The target is a ribosome-associated protein from Bacillota.

Target sequence: MEIKINTEFITLAQMLKMADIVQSGGEAKYAVKELDIKVNDELENRRGRKLYPGDRVIVNGEHYTIV

Starting minibinder: QTADEAVEAVLDVADEAGSPYIVATVNARGEVELHVNYVNLPNPSPAERRFHRALARAQRRAAERFLRGEIRSRAELRRELRRLYDRLRRRYLQ

Structure prediction before any mutation:
């Protein structure tokens, strides 16, 4: 699945909201600790992680690419 | 009192205010960075841009005071971050 952005980057929290995985930054706060989230094949538990075009995110086995 | 705690406080206040356009991160030097990001926002007015730029600068300074121990708790930091938001919103956006 592609997440299209019109900015230099978005955060992991913003991506989770755009993908309808969470509804708010507050929900993302807990989701990043409860879900196994990988960014470019590394575990990530910070909702403020910067995501640039080309970054790959895996959430609950679903693959996302930032474009 | 850590940079990660300061970042979480900034993000909590942004979410509570319904204005999640302030992005807070910790850089490679361990410093708090605040950025303005308008993802999924219609083109902001000049006043809105000025407001968010001023807010990001002011809240970064509050985060730095927290790291130096001048703001002595996460609760005090959150109150200061919200106070800055309300004051600057009134000043720039009325």
């Amino acid at each position: 699945m592609e997440i299209k952005i019109n900015t230099e980057f978005i955060t992991l929290a913003q991506m989770l909201k755009m993908a309808d995985i969470v509804q708010s930054g507050g929900e993302a706060k807990y989701a990043v600790k409860e879900l196994d989230i990988k960014v470019n094949d590394e575990l990530e538990n910070r909702r403020g992680r910067k995501l640039y075009p080309g970054d790959r995110v895996i959430v609950n086995g679903e693959h996302y690419t930032i474009v | 009192q850590t940079a990660d705690e300061a970042v979480e406080a900034v993000l909590d206040v942004a979410d509570e205010a319904g204005s999640p356009y302030i992005v807070a991160t910790v850089n490679a030097r361990g410093e708090v960075e605040l950025h303005v990001n308008y993802v999924n926002l219609p083109n902001p007015s000049p006043a809105e841009r000025r407001f968010h730029r001023a807010l990001a600068r002011a809240q970064r300074r509050a985060a730095e005071r927290f790291l130096r121990g001048e703001i002595r708790s996460r609760a005090e930091l959150r109150r200061e971050l919200r106070r800055l938001y309300d004051r600057l919103r009134r000043r720039y956006l009325q």

All structures here, and all verdicts on binding, are computed rather than measured.

## Trial 1: T25D

Once T25D is made, the predicted interaction with the target is strengthened. Thr25, on the binder's first strand, rests against target Lys50, whereas Asp25 forms a salt bridge with target Arg46. A carboxylate probably suits this basic loop better than a neutral hydroxyl does. The mutation is kept.

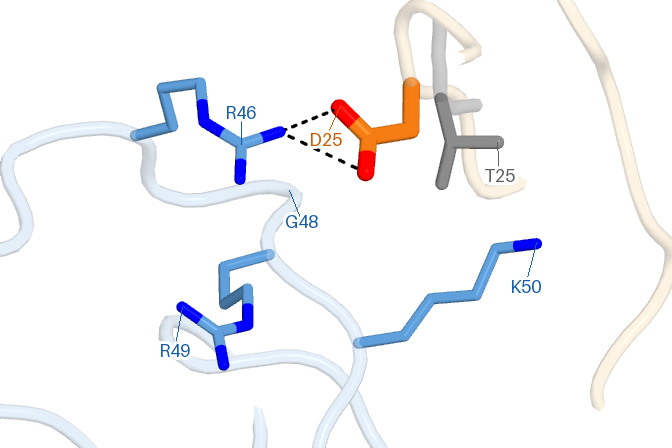
T25D beside target Arg46, Gly48, Arg49 and Lys50, with the old side chain gray, the new one orange and target residues blue. In every panel, a dashed line is a polar contact in that particular model; the text counts only contacts that most of the models share.

## Trial 2: H35D

Next is H35D, and predicted binding improves. On the binder's second strand, His35 touches target Phe9 and Lys50 and hydrogen-bonds to the lysine. Asp35 trades these contacts for a salt bridge with Lys50, suggesting that a compact polar partner for the lysine is worth more than the ring's packing. Asp35 joins the best design so far.

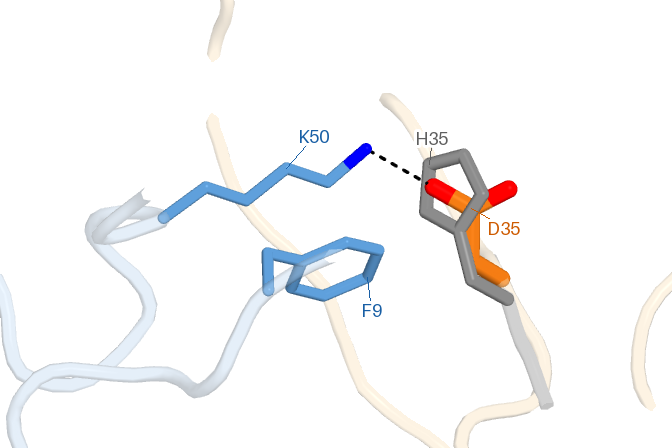
H35D with target Phe9 and Lys50.

## Trial 3: E8D and D35N

E8D with D35N appears to have little effect on modelled binding. In the binder's first helix, Asp8 keeps the salt bridge and backbone hydrogen bond that Glu8 makes with target Arg47. Binder Asn35 replaces the salt bridge to target Lys50 with a hydrogen bond and touches target Phe9, so a full charge may not be essential there. Neither mutation is kept.

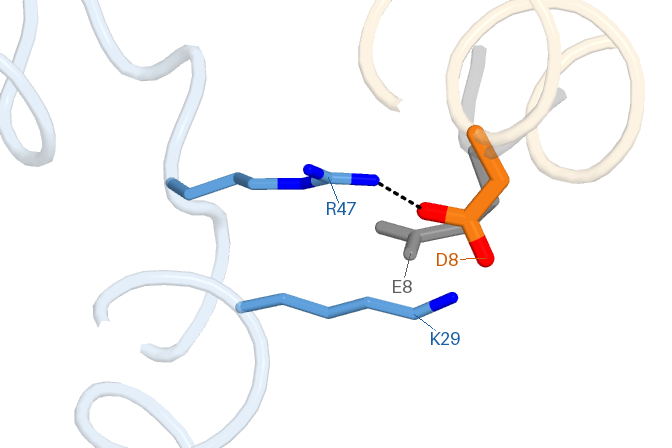
E8D with target Lys29 and Arg47.

## Trial 4: N40S

The thing to know about N40S is that it leaves the predicted interaction about where it was. Neither asparagine nor serine at this binder loop position makes lasting contact with the target, which fits the neutral result. Asn40 stays.

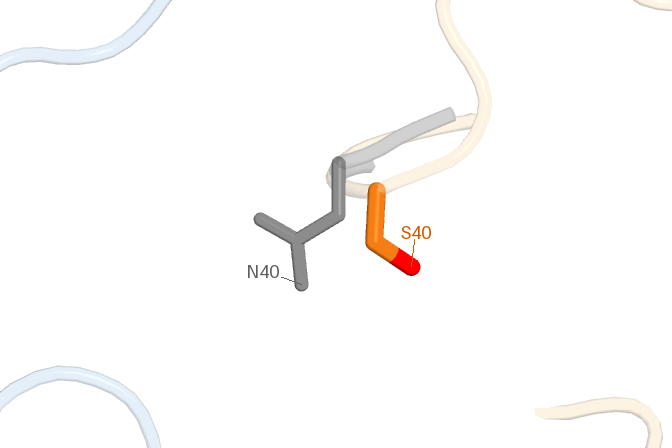
N40S, with no target residue near enough to draw.

## Trial 5: N37Y

Once N37Y is made, the computed interaction is severely undermined. Asn37, in a binder loop, lies against target Phe9 and hydrogen-bonds to its backbone. With tyrosine, the complex cannot be modelled reliably. A plausible reading is that the large ring cannot reproduce the small amide's close approach to the target's main chain. Asn37 stays.

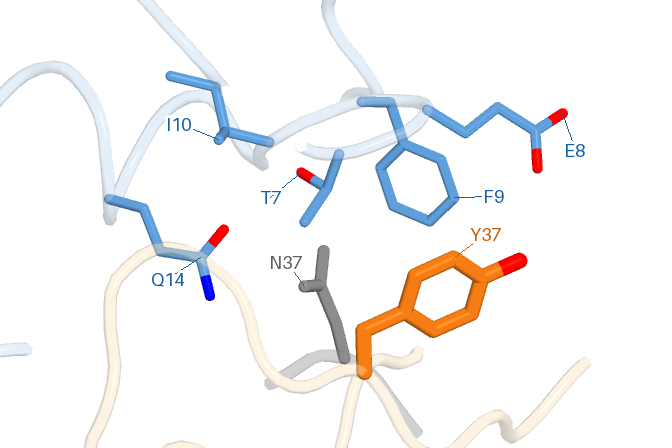
N37Y with target Thr7, Glu8, Phe9, Ile10 and Gln14.

## Trial 6: D12T

With D12T, predicted binding worsens sharply. From the binder's first helix, Asp12 forms salt bridges with both Lys29 and Arg47 of the target. The threonine variant has no dependable binding geometry to inspect, but losing a charge shared between these basic side chains is a likely cause. The mutation is dropped.

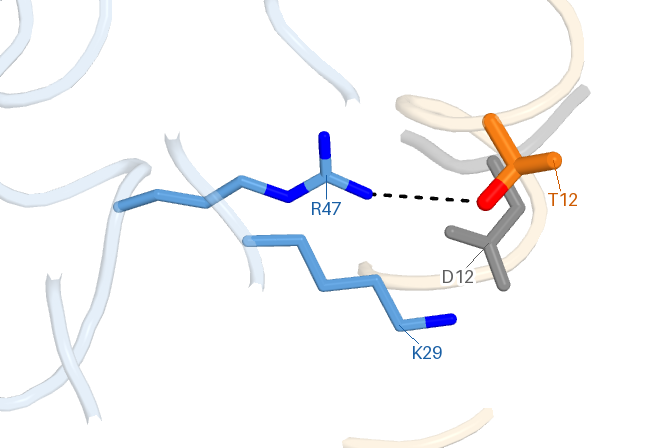
D12T with target Lys29 and Arg47.

## Trial 7: D25Y

D25Y appears to impair modelled binding. Binder Asp25 pairs with target Arg46 and sits against Gly48, while Tyr25 instead leans on target Lys50 and hydrogen-bonds to it. Binder Glu33 also loses its salt bridge to that lysine. The new contacts apparently fail to repay the lost charge pairing, and Asp25 stays.

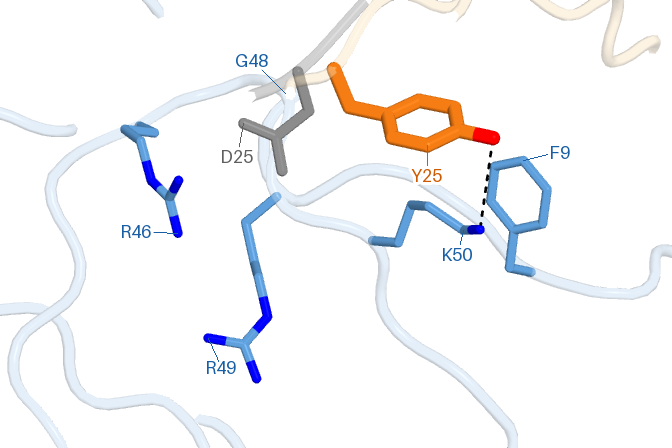
D25Y with target Phe9, Arg46, Gly48, Arg49 and Lys50.

## Trial 8: V26Y and R74E

The thing to know about V26Y with R74E is that the pair strengthens the predicted interaction. On the binder's first strand, Val26 only grazes target Arg46, whereas Tyr26 packs against it and adds a backbone hydrogen bond. Position 74, in the binder's third helix, has no stable target contact before or after.

Aromatic rings often pack well against arginine, and R74E makes the binder more negative against a basic site, so this trial alone cannot divide the credit. Both mutations are carried forward.

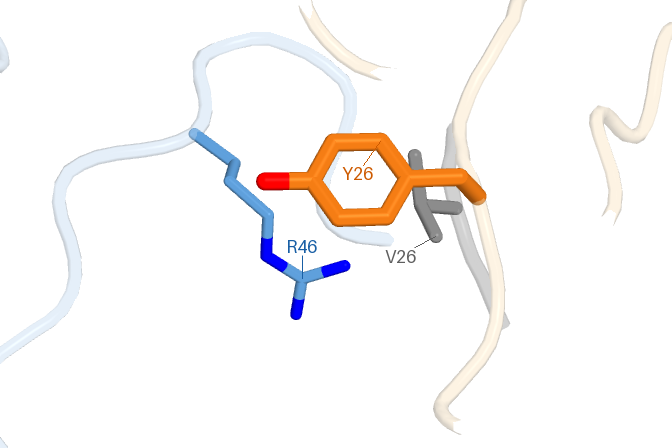
V26Y with target Arg46.

## Trial 9: V36I and A56I

Once V36I and A56I are made, the predicted interaction weakens. Position 36 is on the binder's second strand and position 56 in its second helix, and neither engages the target in either form. The contacts do not explain the loss, though extra bulk might disturb the binder's own packing. Both are dropped.

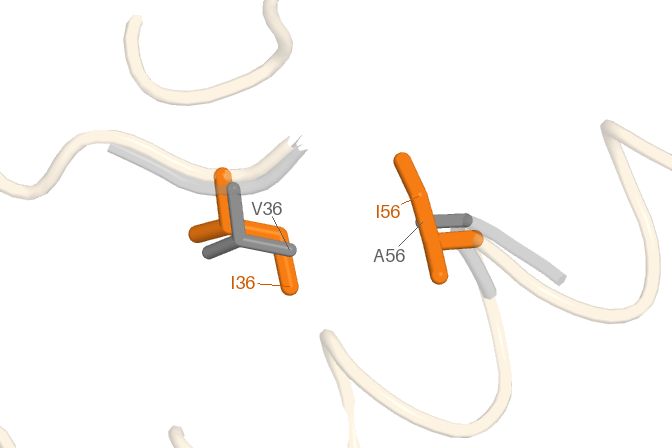
V36I and A56I, with no target residue near enough to draw.

## Trial 10: D25S and N37V

For D25S with N37V, computed binding worsens. Binder Ser25 touches target Lys50 but gives up the salt bridge to Arg46. Binder Val37 packs against target Thr7 and Phe9, but lacks the amide that bonds to the Phe9 backbone. Each mutation exchanges a specific polar interaction for simple packing, and either could be responsible. Neither is kept.

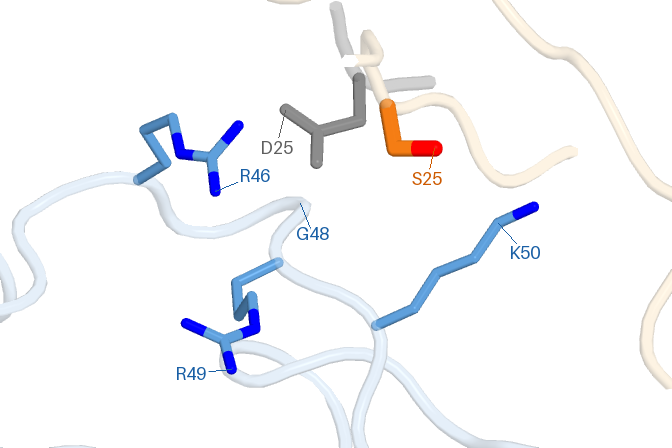
D25S with target Arg46, Gly48, Arg49 and Lys50.

## Trial 11: D15N and A24L

D15N with A24L appears to impair predicted binding badly. Asp15, in the binder's first helix, lies against target Gly25, hydrogen-bonds to the Gly26 backbone and pairs with Arg47. Ala24, on the binder's first strand, just brushes target Gly48.

The variant yields no trustworthy placement on the target. Removing the charge could be the problem, as could crowding from the leucine, and the two cannot be separated here. Both are dropped.

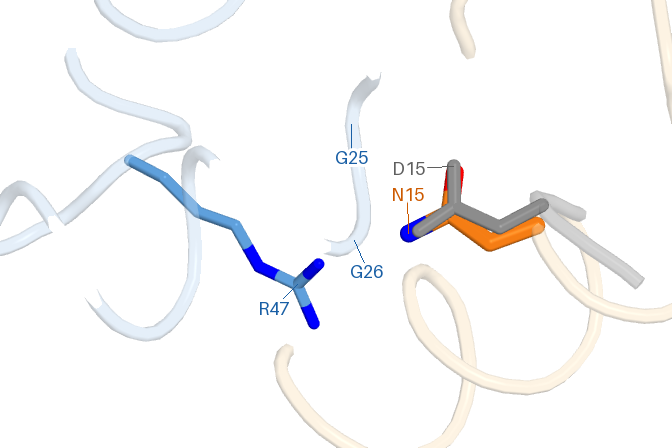
D15N with target Gly25, Gly26 and Arg47.

## Trial 12: D4E and L41F

The point about D4E with L41F is that together they strengthen the modelled interaction. In the binder's first helix, Asp4 has no lasting target contact, while Glu4, one methylene longer, reaches a salt bridge with target Lys33. Binder loop position 41 makes no steady contact as either leucine or phenylalanine. The added reach is the visible change, although it is not tested alone. Both mutations enter the best design so far.

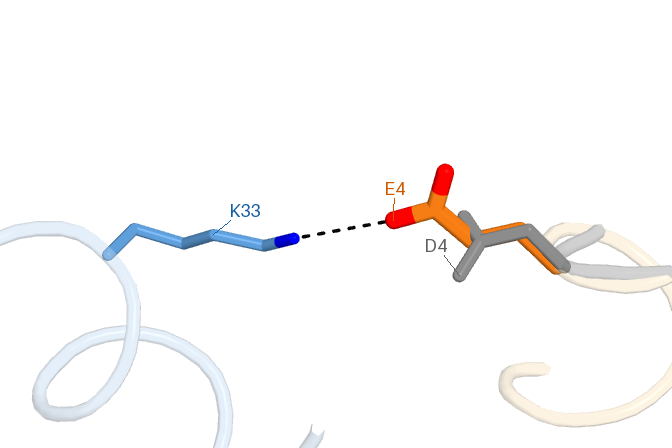
D4E with target Lys33.

## Trial 13: Q59M

Once Q59M is made, the computed interaction is undermined. Neither residue at this position in the binder's second helix holds on to the target, yet binder Asp15 loses its contacts with target Gly25, Gly26 and Arg47. That suggests an indirect effect, by a route the contacts do not reveal. Gln59 stays.

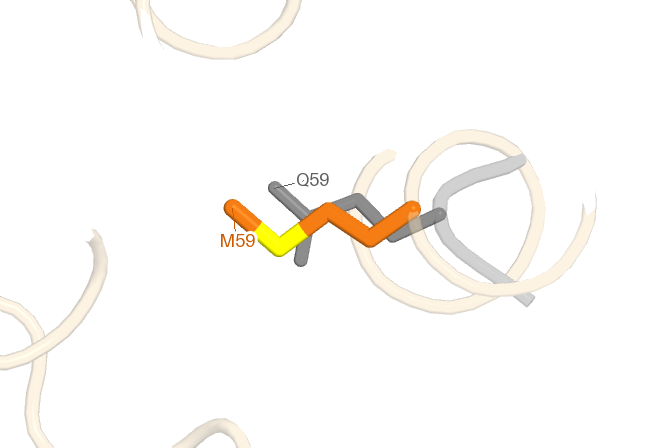
Q59M, with no target residue near enough to draw.

## Trial 14: E8Y and Y26Q

With E8Y and Y26Q, predicted binding becomes far worse. Binder Glu8 has a salt bridge to target Arg47, while Tyr8 only skims that residue and target Asn45. Binder Gln26 hardly meets target Arg46, losing the tyrosine's packing and the backbone hydrogen bond. Binder Asp15 also loses its bridge to Arg47. Loosening the hold on both arginines at once probably explains the size of the drop. Neither mutation is kept.

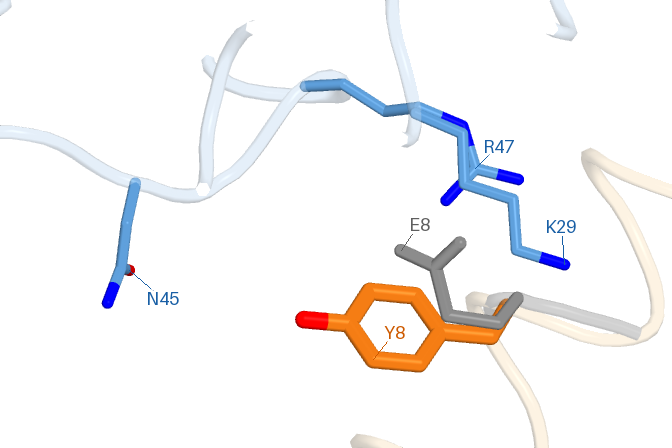
E8Y with target Lys29, Asn45 and Arg47.

## Trial 15: L34F

L34F appears to impair computed binding. This position on the binder's second strand has no persistent target contact with either side chain. Binder Glu8 even gains a backbone hydrogen bond to target Arg47, so the interface contacts do not account for the result. Leu34 stays.

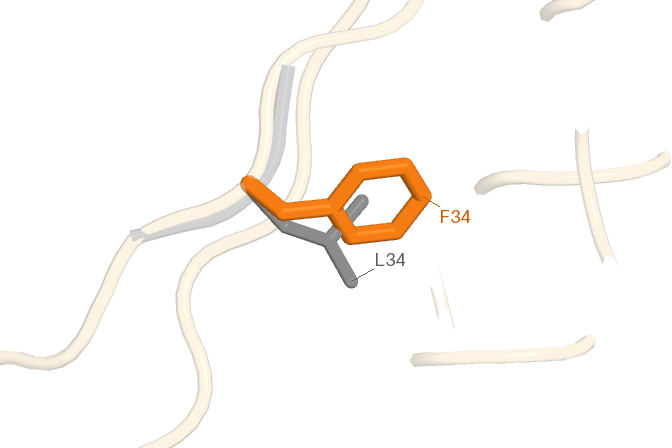
L34F, with no target residue near enough to draw.

## Trial 16: N37D and V39P

The thing to know about N37D with V39P is that the pair weakens the predicted interaction. Binder Asp37 still touches target Phe9 but loses the hydrogen bond to its backbone, perhaps because a carboxylate cannot donate one as an amide can. In the same binder loop, Val39 rests on target Gln14, whereas Pro39 makes only glancing contact with target Asn6, Thr7, Ile10 and Gln14. Proline may also restrict the loop's shape. Both are dropped.

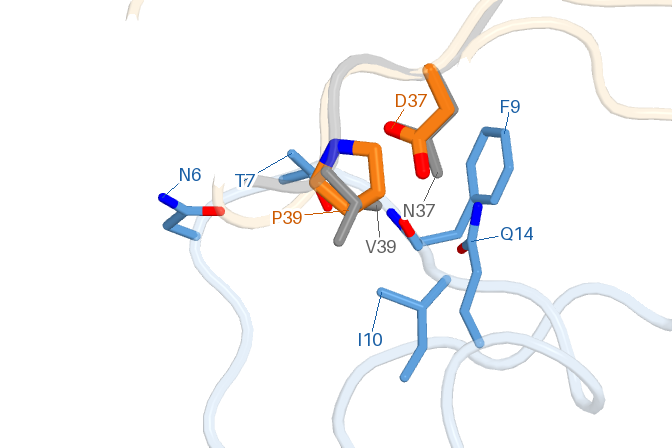
N37D and V39P with target Asn6, Thr7, Phe9, Ile10 and Gln14.

## Trial 17: Y26V

Once Y26V is made, the modelled interaction weakens. Restoring the binder's original valine removes the packing and backbone hydrogen bond with target Arg46, and binder Asp15 loses its salt bridge to target Arg47. Because binder Glu74 is still present, this trial isolates position 26 and supports a contribution from the tyrosine itself. Tyr26 stays.

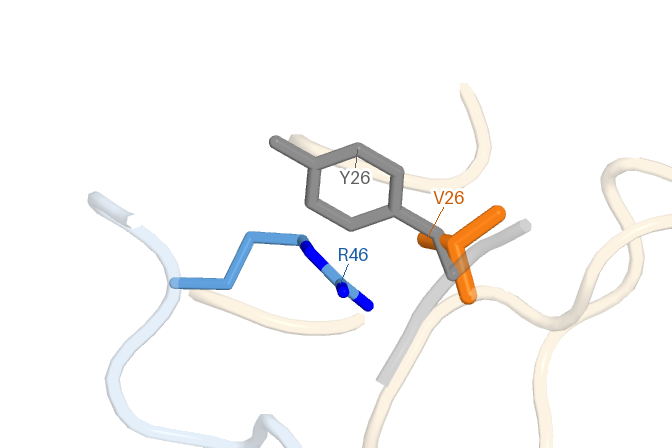
Y26V with target Arg46.

## Trial 18: D15E and D25E

For D15E with D25E, predicted binding worsens. Binder Glu15 stays against target Gly25, but its hydrogen bond moves from the Gly26 backbone to that of Gly25, and the Arg47 salt bridge disappears. Binder Glu25 leaves target Arg46 and Gly48 to lie against Lys50 and bond to its backbone. Both charges are preserved, so side-chain length seems to matter at one or both positions. Neither mutation is kept.

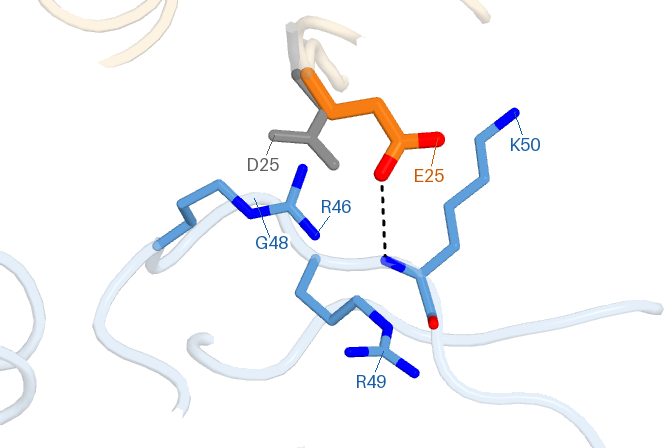
D25E with target Arg46, Gly48, Arg49 and Lys50.

## The resulting design

The best design overall comes from trial 12 and carries D4E, T25D, V26Y, H35D, L41F and R74E. It is predicted to bind far better than the starting design, and its interface is modelled with confidence.

Final sequence: QTAEEAVEAVLDVADEAGSPYIVADYNARGEVELDVNYVNFPNPSPAERRFHRALARAQRRAAERFLRGEIRSEAELRRELRRLYDRLRRRYLQ

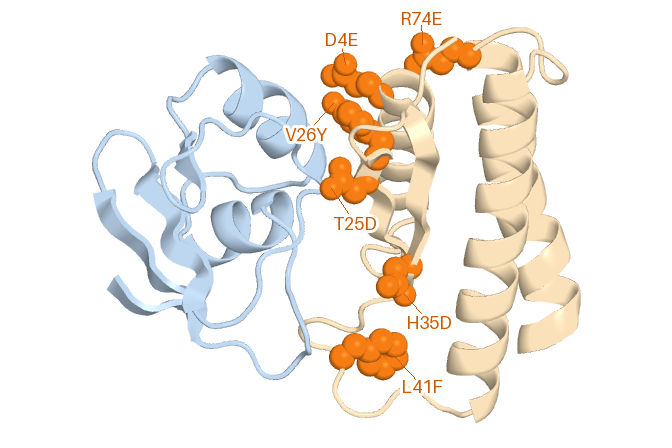
The whole final complex, with the target pale blue, the binder pale orange and side chains that differ from the start as orange spheres.

## What this target wants

The predictions favor an acidic binder face matched to the target's lysines and arginines. Along the binder's first helix, Glu4 pairs with target Lys33, Asp12 with target Lys29, and Glu8, Asp12 and Asp15 with target Arg47, against which binder Leu11 also packs. On the strands, binder Asp25 pairs with target Arg46 and binder Asp35 with target Lys50. Reach seems to count along with charge: the favored design has glutamate at position 4 but aspartate at 15 and 25. Positions 8 and 35 look more forgiving, accepting aspartate and asparagine respectively when changed together.

Around those charges, the predictions favor tyrosine at binder position 26 against target Arg46, and asparagine at 37 to bond with the backbone of target Phe9. Small hydrophobic side chains complete the interface, with binder Val23 on target Phe9 and Thr11, and binder Val39 on target Gln14.

They argue against removing the acids around target Arg46 and Arg47, and against replacing binder Asn37 or Tyr26. Hydrophobic substitutions away from the interface also call for caution, since L34F, Q59M and the V36I and A56I pair all lower predicted binding without making steady contact with the target.